Q: Which surface of the target, a Pseudomonas carrier domain-containing protein, does this antibody Fv cover?

Target: MTPHFIRQLVIHTICNVTGAPPEEVTAVDRVELNTRDWEQVFSRLEATLDIQTGMLTSAERSFSIDALTCVLHTKQTDDMIT

Starting Fv: VH: QVQLVQSGAEVKKPGSSVKVSCKASGGTSSYFYISWVRQAPGQGLEYLGEVRPSNGNTNYNKKFKGRVTITADKSTSTAYMELSSLRSEDTAVYYCARGGESVIVDYGGLAYWGQGTMVTVSS VL: DVVMTQSPLSLPVTLGQPASISCRSSQSLTASSGNTYLNWFQQRPGQSPRRLIYKASTRDSGVPDRFSGSGSGTDFTLKISRVEAEDVGVYYCMQNLGDVYTFGQGTKLEIK

A model of the two together, with the target as the first chain:
């Protein structure tokens, strides 16, 4: 998948988990959710992309959409090569 | 402006249940969590759990293992907390509270509070 | 669950003098992003709690600037630069890093 498509998938997944509208999600530099919401977001993204990121820890509450997109794209590319 | 309005005081017998309501109004967000916190007379604050009315997601303090049920009605922006198998030690003021105006940018926890609902458990 | 410990539990203070309340957590409240999930509340006699500070040091709108919060990791402080009569009440710290929010025992501020 392209980085642009992965970025849209990240935004859409956050919106579905939280109920927030896309314009609020895209208006911030970093998205900061409770741990349970991040667990759901990462679970859905990893399942959809058939990857494991290892990014989520119990203390991690804040992620950049751009940084997430980059890591997801890199992980998907690495898994395809492997 | 955000307001949380709770249902009125309750007097209950041991072994019964109580259901307290919390109606949220005002503000710009509709995807917030509503949390429940209680305070026994002369004591501190204790978190019970929360619900996100927009999607029904809940979280519970496992100390109350199966005795607390937290629900919501999205159409009225109202949360409900039901506590079953009441004991005298459940006598407390029960508060609802919610976070700040955005769930996707952390404005900390419990920014807005209801007026409290006194629940008295007495034989 | 994260244990929150406040000191002192009773704080008599003279009007116009500073006050300082300590809060300690059983584990770090600072996420790897640097955000710290510590809040301070004021409860005046007969009233609901009111949040004063979130993210350890950020004052809520409408909170007087004589209130300030500081600290990171496990040690936190709420300061009142000059205590006023309206500041009488109980002050609580609370962590919201974990799934279960937990409060300190409270510090009762009184005018002596």
């Amino acid at each position: 998948m392209t980085p642009h498509f992965i970025r849209q998938l990240v935004i859409h997944t956050i919106c579905n988990v939280t109920g927030a509208p896309p314009e609020e999600v895209t208006a911030v530099d970093r998205v900061e959710l409770n741990t349970r919401d991040w667990e759901q977001v990462f679970s859905r993204l990893e399942a959809t992309l058939d990857i494991q990121t290892g990014m989520l820890t119990s203390a991690e509450r804040s992620f950049s959409i751009d940084a997430l997109t980059c890591v997801l794209h890199t992980k998907q590319t690495d898994d395809m090569i492997t | 402006q955000v307001q949380l309005v709770q249902s009125g005081a309750e007097v209950k017998k041991p072994g019964s249940s109580v259901k307290v309501s919390c109606k949220a109004s005002g503000g710009t967000s509709s995807y917030f969590y509503i949390s429940w916190v209680r305070q026994a007379p002369g004591q501190g604050l204790e978190y019970l759990g929360e619900v996100r009315p927009s999607n029904g997601n809940t979280n519970y303090n496992k100390k109350f293992k199966g005795r607390v049920t937290i629900t919501a009605d999205k159409s009225t922006s109202t949360a409900y907390m039901e506590l079953s198998s009441l004991r005298s030690e459940d006598t407390a003021v029960y508060y609802c509270a919610r976070g700040g105006e955005s769930v996707i940018v952390d404005y900390g926890g419990l920014a807005y509070w209801g007026q409290g609902t006194m629940v008295t458990v007495s034989s | 669950d994260v244990v929150m410990t406040q000191s002192p539990l009773s704080l008599p203070v003279t009007l116009g003098q500073p006050a300082s309340i300590s809060c300690r957590s059983s584990q770090s409240l600072t996420a790897s992003s640097g955000n710290t999930y510590l809040n301070w509340f004021q409860q005046r006699p007969g009233q609901s709690p009111r949040r004063l500070i979130y993210k350890a040091s950020t004052r809520d709108s409408g909170v007087p600037d004589r209130f300030s919060g500081s600290g990171s990791g496990t040690d936190f402080t709420l300061k009142i630069s000059r205590v006023e009569a309206e500041d009488v009440g109980v002050y609580y710290c609370m962590q919201n890093l974990g799934d279960v929010y937990t409060f300190g025992q409270g510090t009762k501020l009184e005018i002596k």

A: It covers helices, loops and short strands where hydrophobic side chains lie among charged ones. H: and L: mark the antibody's heavy and light chains, target residues have no prefix, and numbering is sequential along each chain. All structures and effects here are predicted rather than measured, and real binding may differ.

Q: With the starting Fv as the reference, what do H:V103I, H:D106N and L:L97V do?

A: The predicted effect is neutral. In CDR-H3, H:N106 gives up a salt bridge to R61 but removes a negative charge beside E32, changes that may offset each other. L:V97 loses a backbone hydrogen bond to R61.

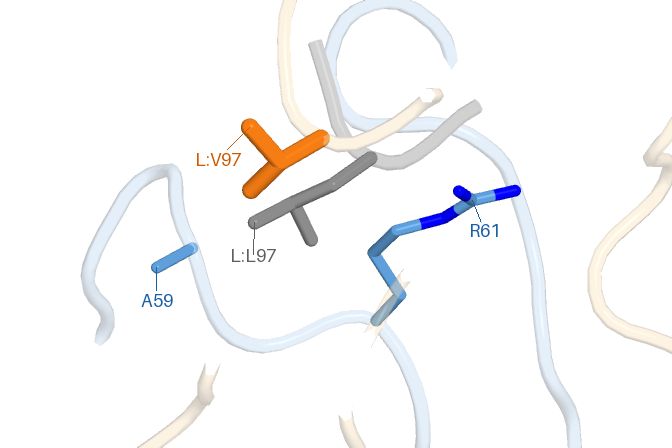
L:L97V is shown with the old side chain gray, the new one orange, and target residues A59 and R61 blue. Each close-up shows one of several predicted models, with close polar atoms joined by dashes; the text follows the consensus of the predictions, so the two can differ.

Q: What about H:Y31N, H:N59I and L:L97D?

A: This mutant is expected to bind about as well as the reference. The smaller H:N31 keeps G19 but loses A20 and P21, H:I59 still rests against R36, and L:D97 drops the bond to R61. The lost contacts seem dispensable here.

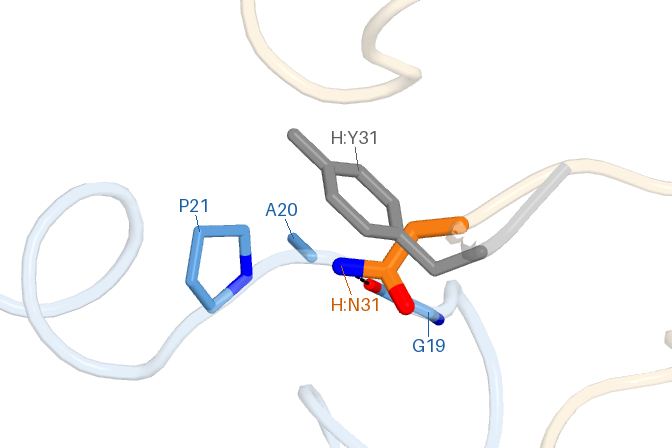
H:Y31N is shown by G19, A20 and P21, with the old binder overlaid on the new pose.

Q: And H:Y33V, H:N59R and L:Y37F?

A: They are predicted to destabilize the complex greatly, leaving no reliable pose. The substitutions remove the tyrosines that hydrogen-bond to D37 and E32 and put a positive charge where H:N59 meets R36. Any of these could be responsible.

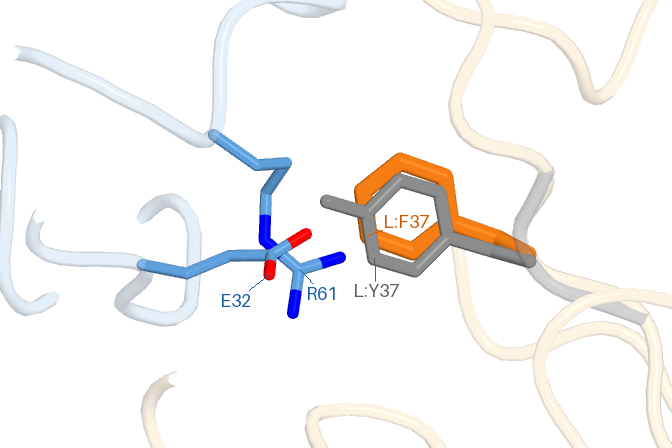
L:Y37F is shown by E32 and R61, with the mutant overlaid on the earlier pose.

Q: How do H:N57D, H:G100S and L:N96G fare?

A: Predicted stability is essentially unchanged. H:D57 brings a like charge near D37, H:S100 makes no lasting contact, and L:G96 preserves the backbone bond to R61. Elsewhere, a new hydrogen bond from H:Y31 to N34 may balance one lost between H:N55 and V17.

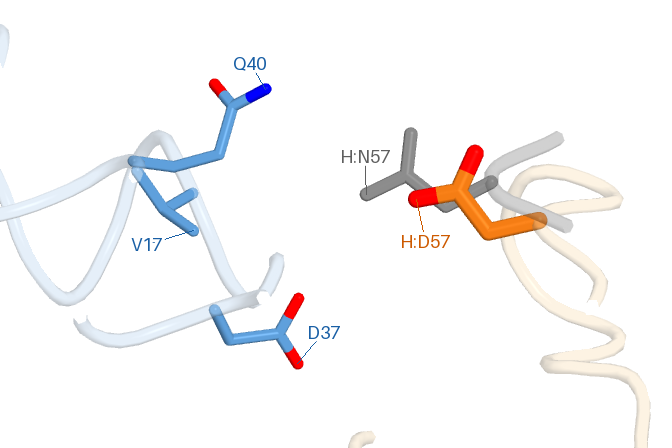
H:N57D is shown with V17, D37 and Q40.

Q: What happens with H:V103I, L:A31N and L:S33G?

A: The mutant is expected to be a comparable binder. None of the new residues does more than graze the target. The pose shifts, trading contacts: H:E50 gains a salt bridge to R61, while L:S32 loses its hydrogen bond to E60.

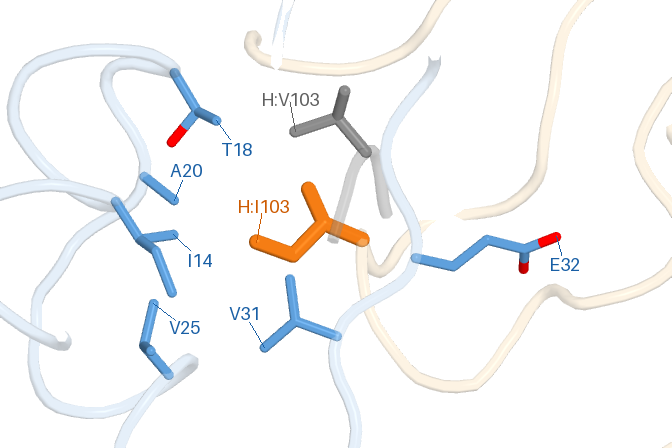
H:V103I is shown near T18, V31 and E32.

Q: And H:E50D, L:A31R and L:Y37N?

A: The predicted effect is strongly negative, and the pose is too uncertain to read. The shorter H:D50 may not reach R36, and L:N37 lacks the ring that lies against E32 and R61, but neither substitution is isolated.

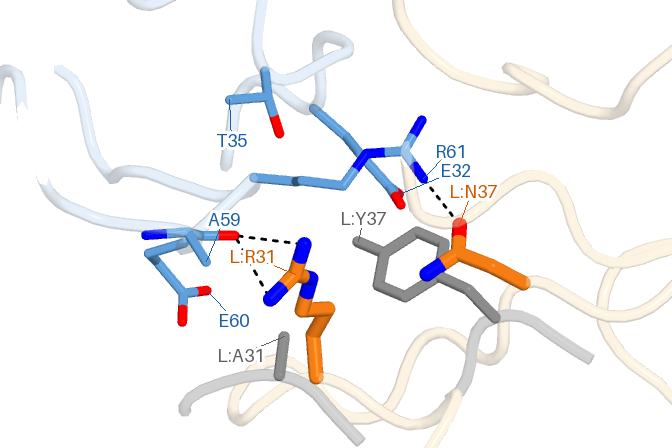
L:A31R and L:Y37N are shown with E32, A59, E60 and R61.

Q: What do H:T58Y, H:A111E and L:A31D do?

A: They are predicted to stabilize the complex, and this mutant becomes the reference. The contacts do not explain why. H:Y58 only brushes R36, as threonine does, and H:E111 has no steady contact. L:D31 presses against E60, adding contact that alanine lacks but pairing like charges.

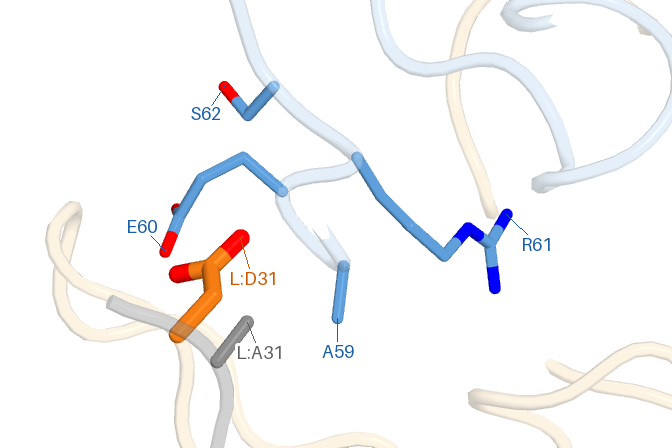
L:A31D is shown beside A59, E60, R61 and S62.

Q: On that background, what about H:G100P, H:I104N and L:G98Q?

A: The predicted effect is positive, so all three join the reference. H:I104 lies against E24, V25, V28 and L33 and pairs its backbone with E32, whereas the polar H:N104 keeps only V28. In the shifted pose, H:V103 supplies that backbone pairing, H:Y33 gains L33 and N34, and L:Q98 reaches A59. H:P100 makes no steady contact but may stiffen CDR-H3. The gain plausibly comes from this reseating as a whole.

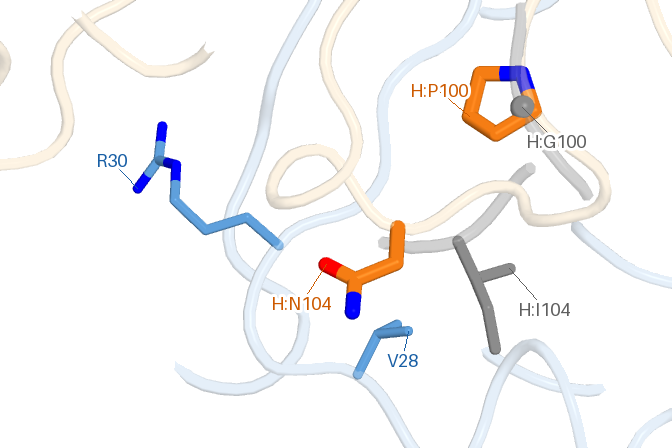
H:I104N and H:G100P are shown with V28 and R30, the old binder overlaid on the new pose.

Q: How do H:V103P, H:N104I and L:Q98E compare?

A: This mutant is expected to be a much weaker binder. Proline has no amide hydrogen to donate, and the E32 backbone pairing passes to H:I104, which nestles among V25, V28, V31 and L33. H:Y33 loses L33 and N34, and L:E98 scarcely meets A59. The extra hydrophobic contact apparently cannot make up for the altered pose.

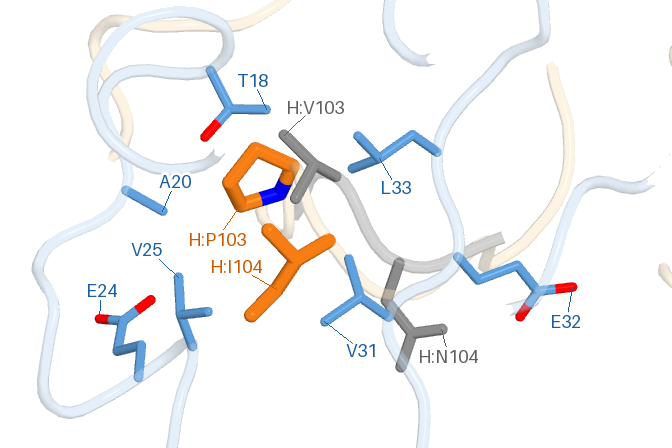
H:N104I and H:V103P are shown with V25, V31, E32 and L33, the old binder overlaid on the new pose.

Q: And H:R52N, H:Y58D and L:L97I?

A: They are predicted to destabilize the complex. The short, neutral H:N52 loses the salt bridge to D37 and most contact with T18, a likely cost. H:D58 gains a backbone bond to R36 and L:I97 adds contact with A59, but H:Y31 leaves the G19 to P21 loop.

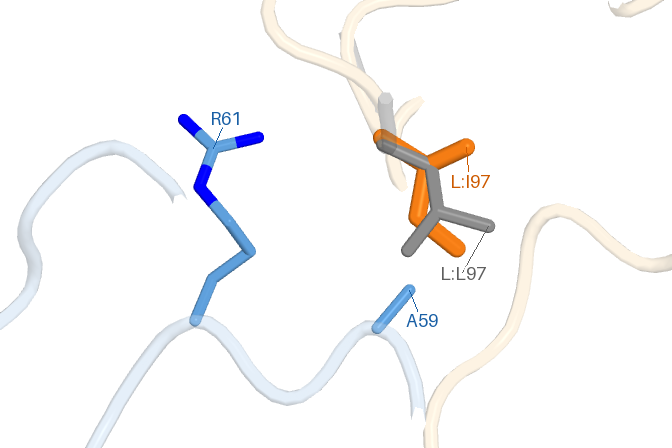
L:L97I is shown by A59 and R61, with the old binder overlaid on the new pose.

Q: What about H:R52K, H:N57T and H:E101T?

A: The predicted effect is strongly negative. H:K52 retains the D37 salt bridge, so that pairing alone seems insufficient. H:T57 loses asparagine's hydrogen bonds to D37 and Q40, which probably matters more than H:T101 losing a faint contact with E24.

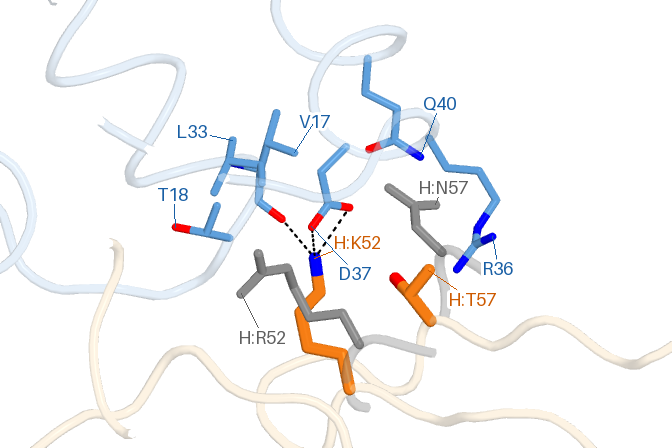
H:R52K and H:N57T are shown with V17, T18, R36, D37 and Q40.

Q: What comes of H:N104F, L:L97T and L:Q98L?

A: A much weaker binder is expected. H:F104 spreads across the patch around V25 and L33 and takes up the E32 backbone pairing, while H:V103 loses V31 and H:E50 loses its R61 salt bridge. L:T97 still bonds to R61, and L:L98 widens its contact around A59. Filling the patch from H:104 may again unseat other residues.

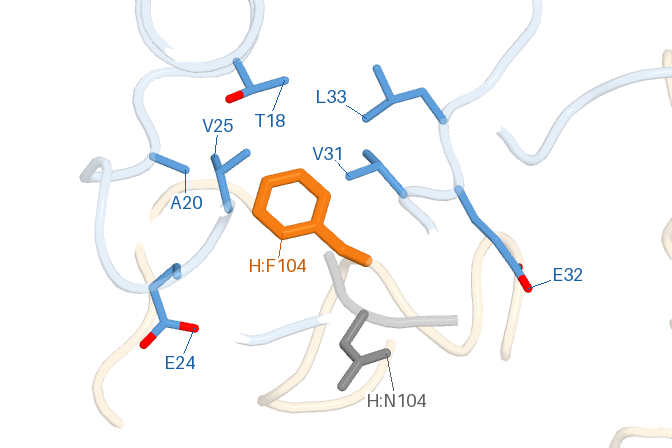
H:N104F is shown among A20, E24, V25, V31, E32 and L33.

Q: And H:N55F, H:N59P and L:D31G?

A: These are predicted to destabilize the complex severely. H:F55 lies on T18 and G19, but its ring cannot replace asparagine's hydrogen bonds to D37 and the V17 backbone. L:G31 forfeits the salt bridge that L:D31 makes with R30 in this reference, and H:P59 loses only glancing contacts. Both polar losses may contribute.

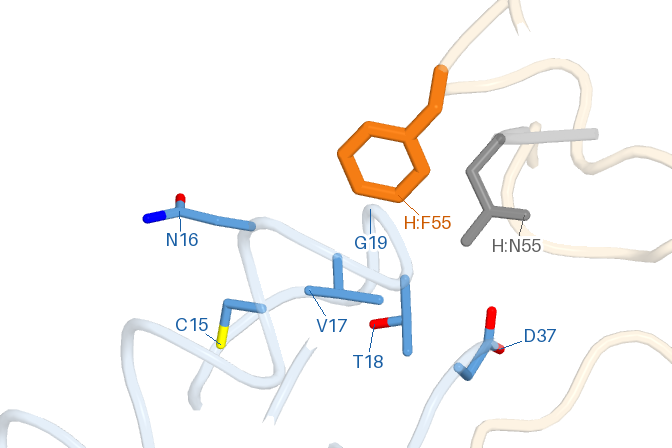
H:N55F is shown with V17, T18, G19 and D37.

Q: How do H:N57D, H:N104V and L:Q98E fare?

A: Their predicted effect is negative. H:D57 swaps hydrogen bonds to D37 and Q40 for a like charge near D37. The same substitution appears in an earlier neutral mutant, where there are no such bonds to lose. Meanwhile H:V104 takes the E32 pairing and L:E98 leaves A59, so the cause may be shared.

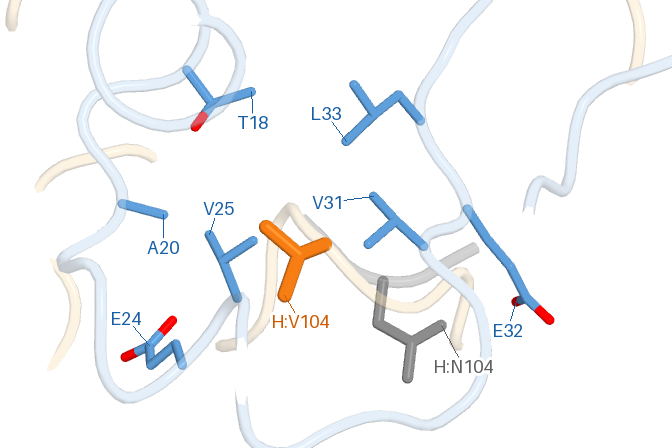
H:N104V is shown by E24, E32 and L33, with the old binder overlaid on the new pose.

Q: What about H:E50Y, H:N57R and H:N104I?

A: The mutant is expected to be a far weaker binder. H:Y50 loses the R61 salt bridge and N34 hydrogen bond, and H:R57 abandons D37 and Q40 for V17. H:I104 again pairs with E32 as the pose shifts. These combined disruptions probably outweigh its contact with V25 and L33.

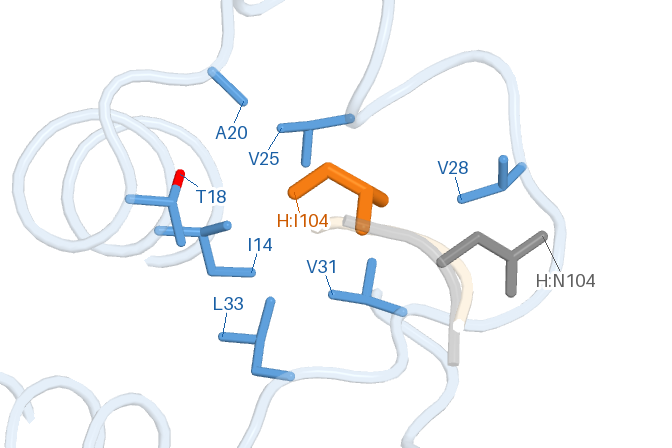
H:N104I is shown by V25, V28 and L33, with the old binder overlaid on the new pose.

Q: And H:V103I, L:N96Y and L:Q98A?

A: They are predicted to destabilize the complex. H:I103 keeps the E32 pairing and touches more of the hydrophobic patch. However, L:Y96 trades a hydrogen bond to E32 for contact with R61, H:E50 loses its bridge to R61, and L:A98 loses A59. The cost may lie in CDR-L3.

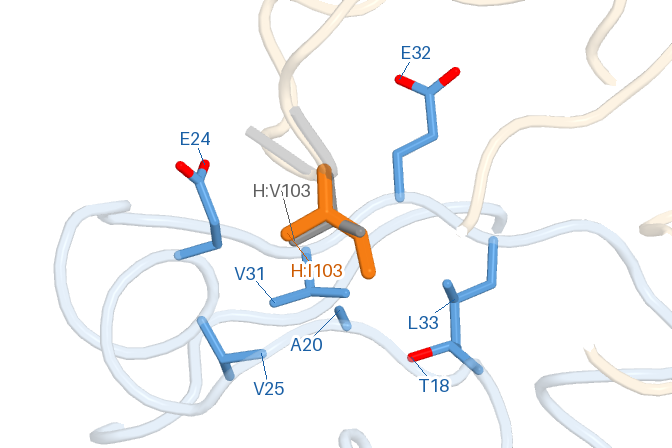
H:V103I is shown among T18, A20, V25, V31, E32 and L33.

Q: Which design is best overall?

A: It combines H:T58Y, H:G100P, H:I104N, H:A111E, L:A31D and L:G98Q. It is expected to be a far stronger binder than the starting Fv, with moderate confidence in the modelled interface.

Final Fv: VH: QVQLVQSGAEVKKPGSSVKVSCKASGGTSSYFYISWVRQAPGQGLEYLGEVRPSNGNYNYNKKFKGRVTITADKSTSTAYMELSSLRSEDTAVYYCARGPESVNVDYGGLEYWGQGTMVTVSS VL: DVVMTQSPLSLPVTLGQPASISCRSSQSLTDSSGNTYLNWFQQRPGQSPRRLIYKASTRDSGVPDRFSGSGSGTDFTLKISRVEAEDVGVYYCMQNLQDVYTFGQGTKLEIK

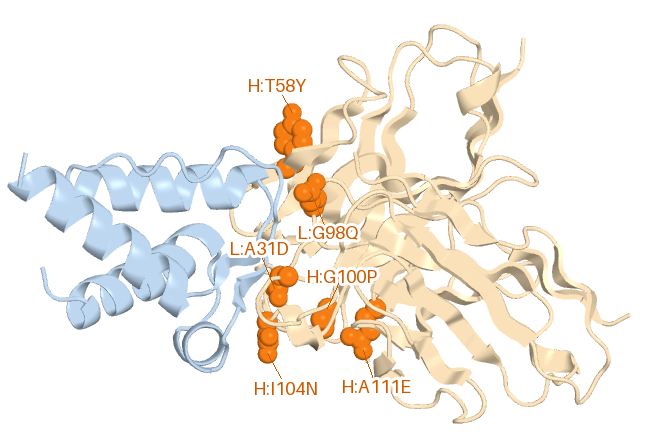
The whole final complex is shown with the target pale blue, the binder pale orange and the substituted side chains as orange spheres.

Q: What does this target want from a binder?

A: The predictions favor polar partners around D37: tyrosine at H:33, arginine at H:52, and asparagines at H:55 and H:57. They favor acids facing the target's arginines, with H:E50 and L:D99 at R61 and L:D31 at R30. E32 takes hydrogen bonds from L:N96, L:Y101 and the H:V103 backbone, while L:Q98 meets A59.

They disfavor replacing L:Y37, stripping the bonds around D37, or putting a hydrophobic residue at H:104 in the final design, even when it adds contact. Because the substitutions come in groups, each single-position preference remains an inference.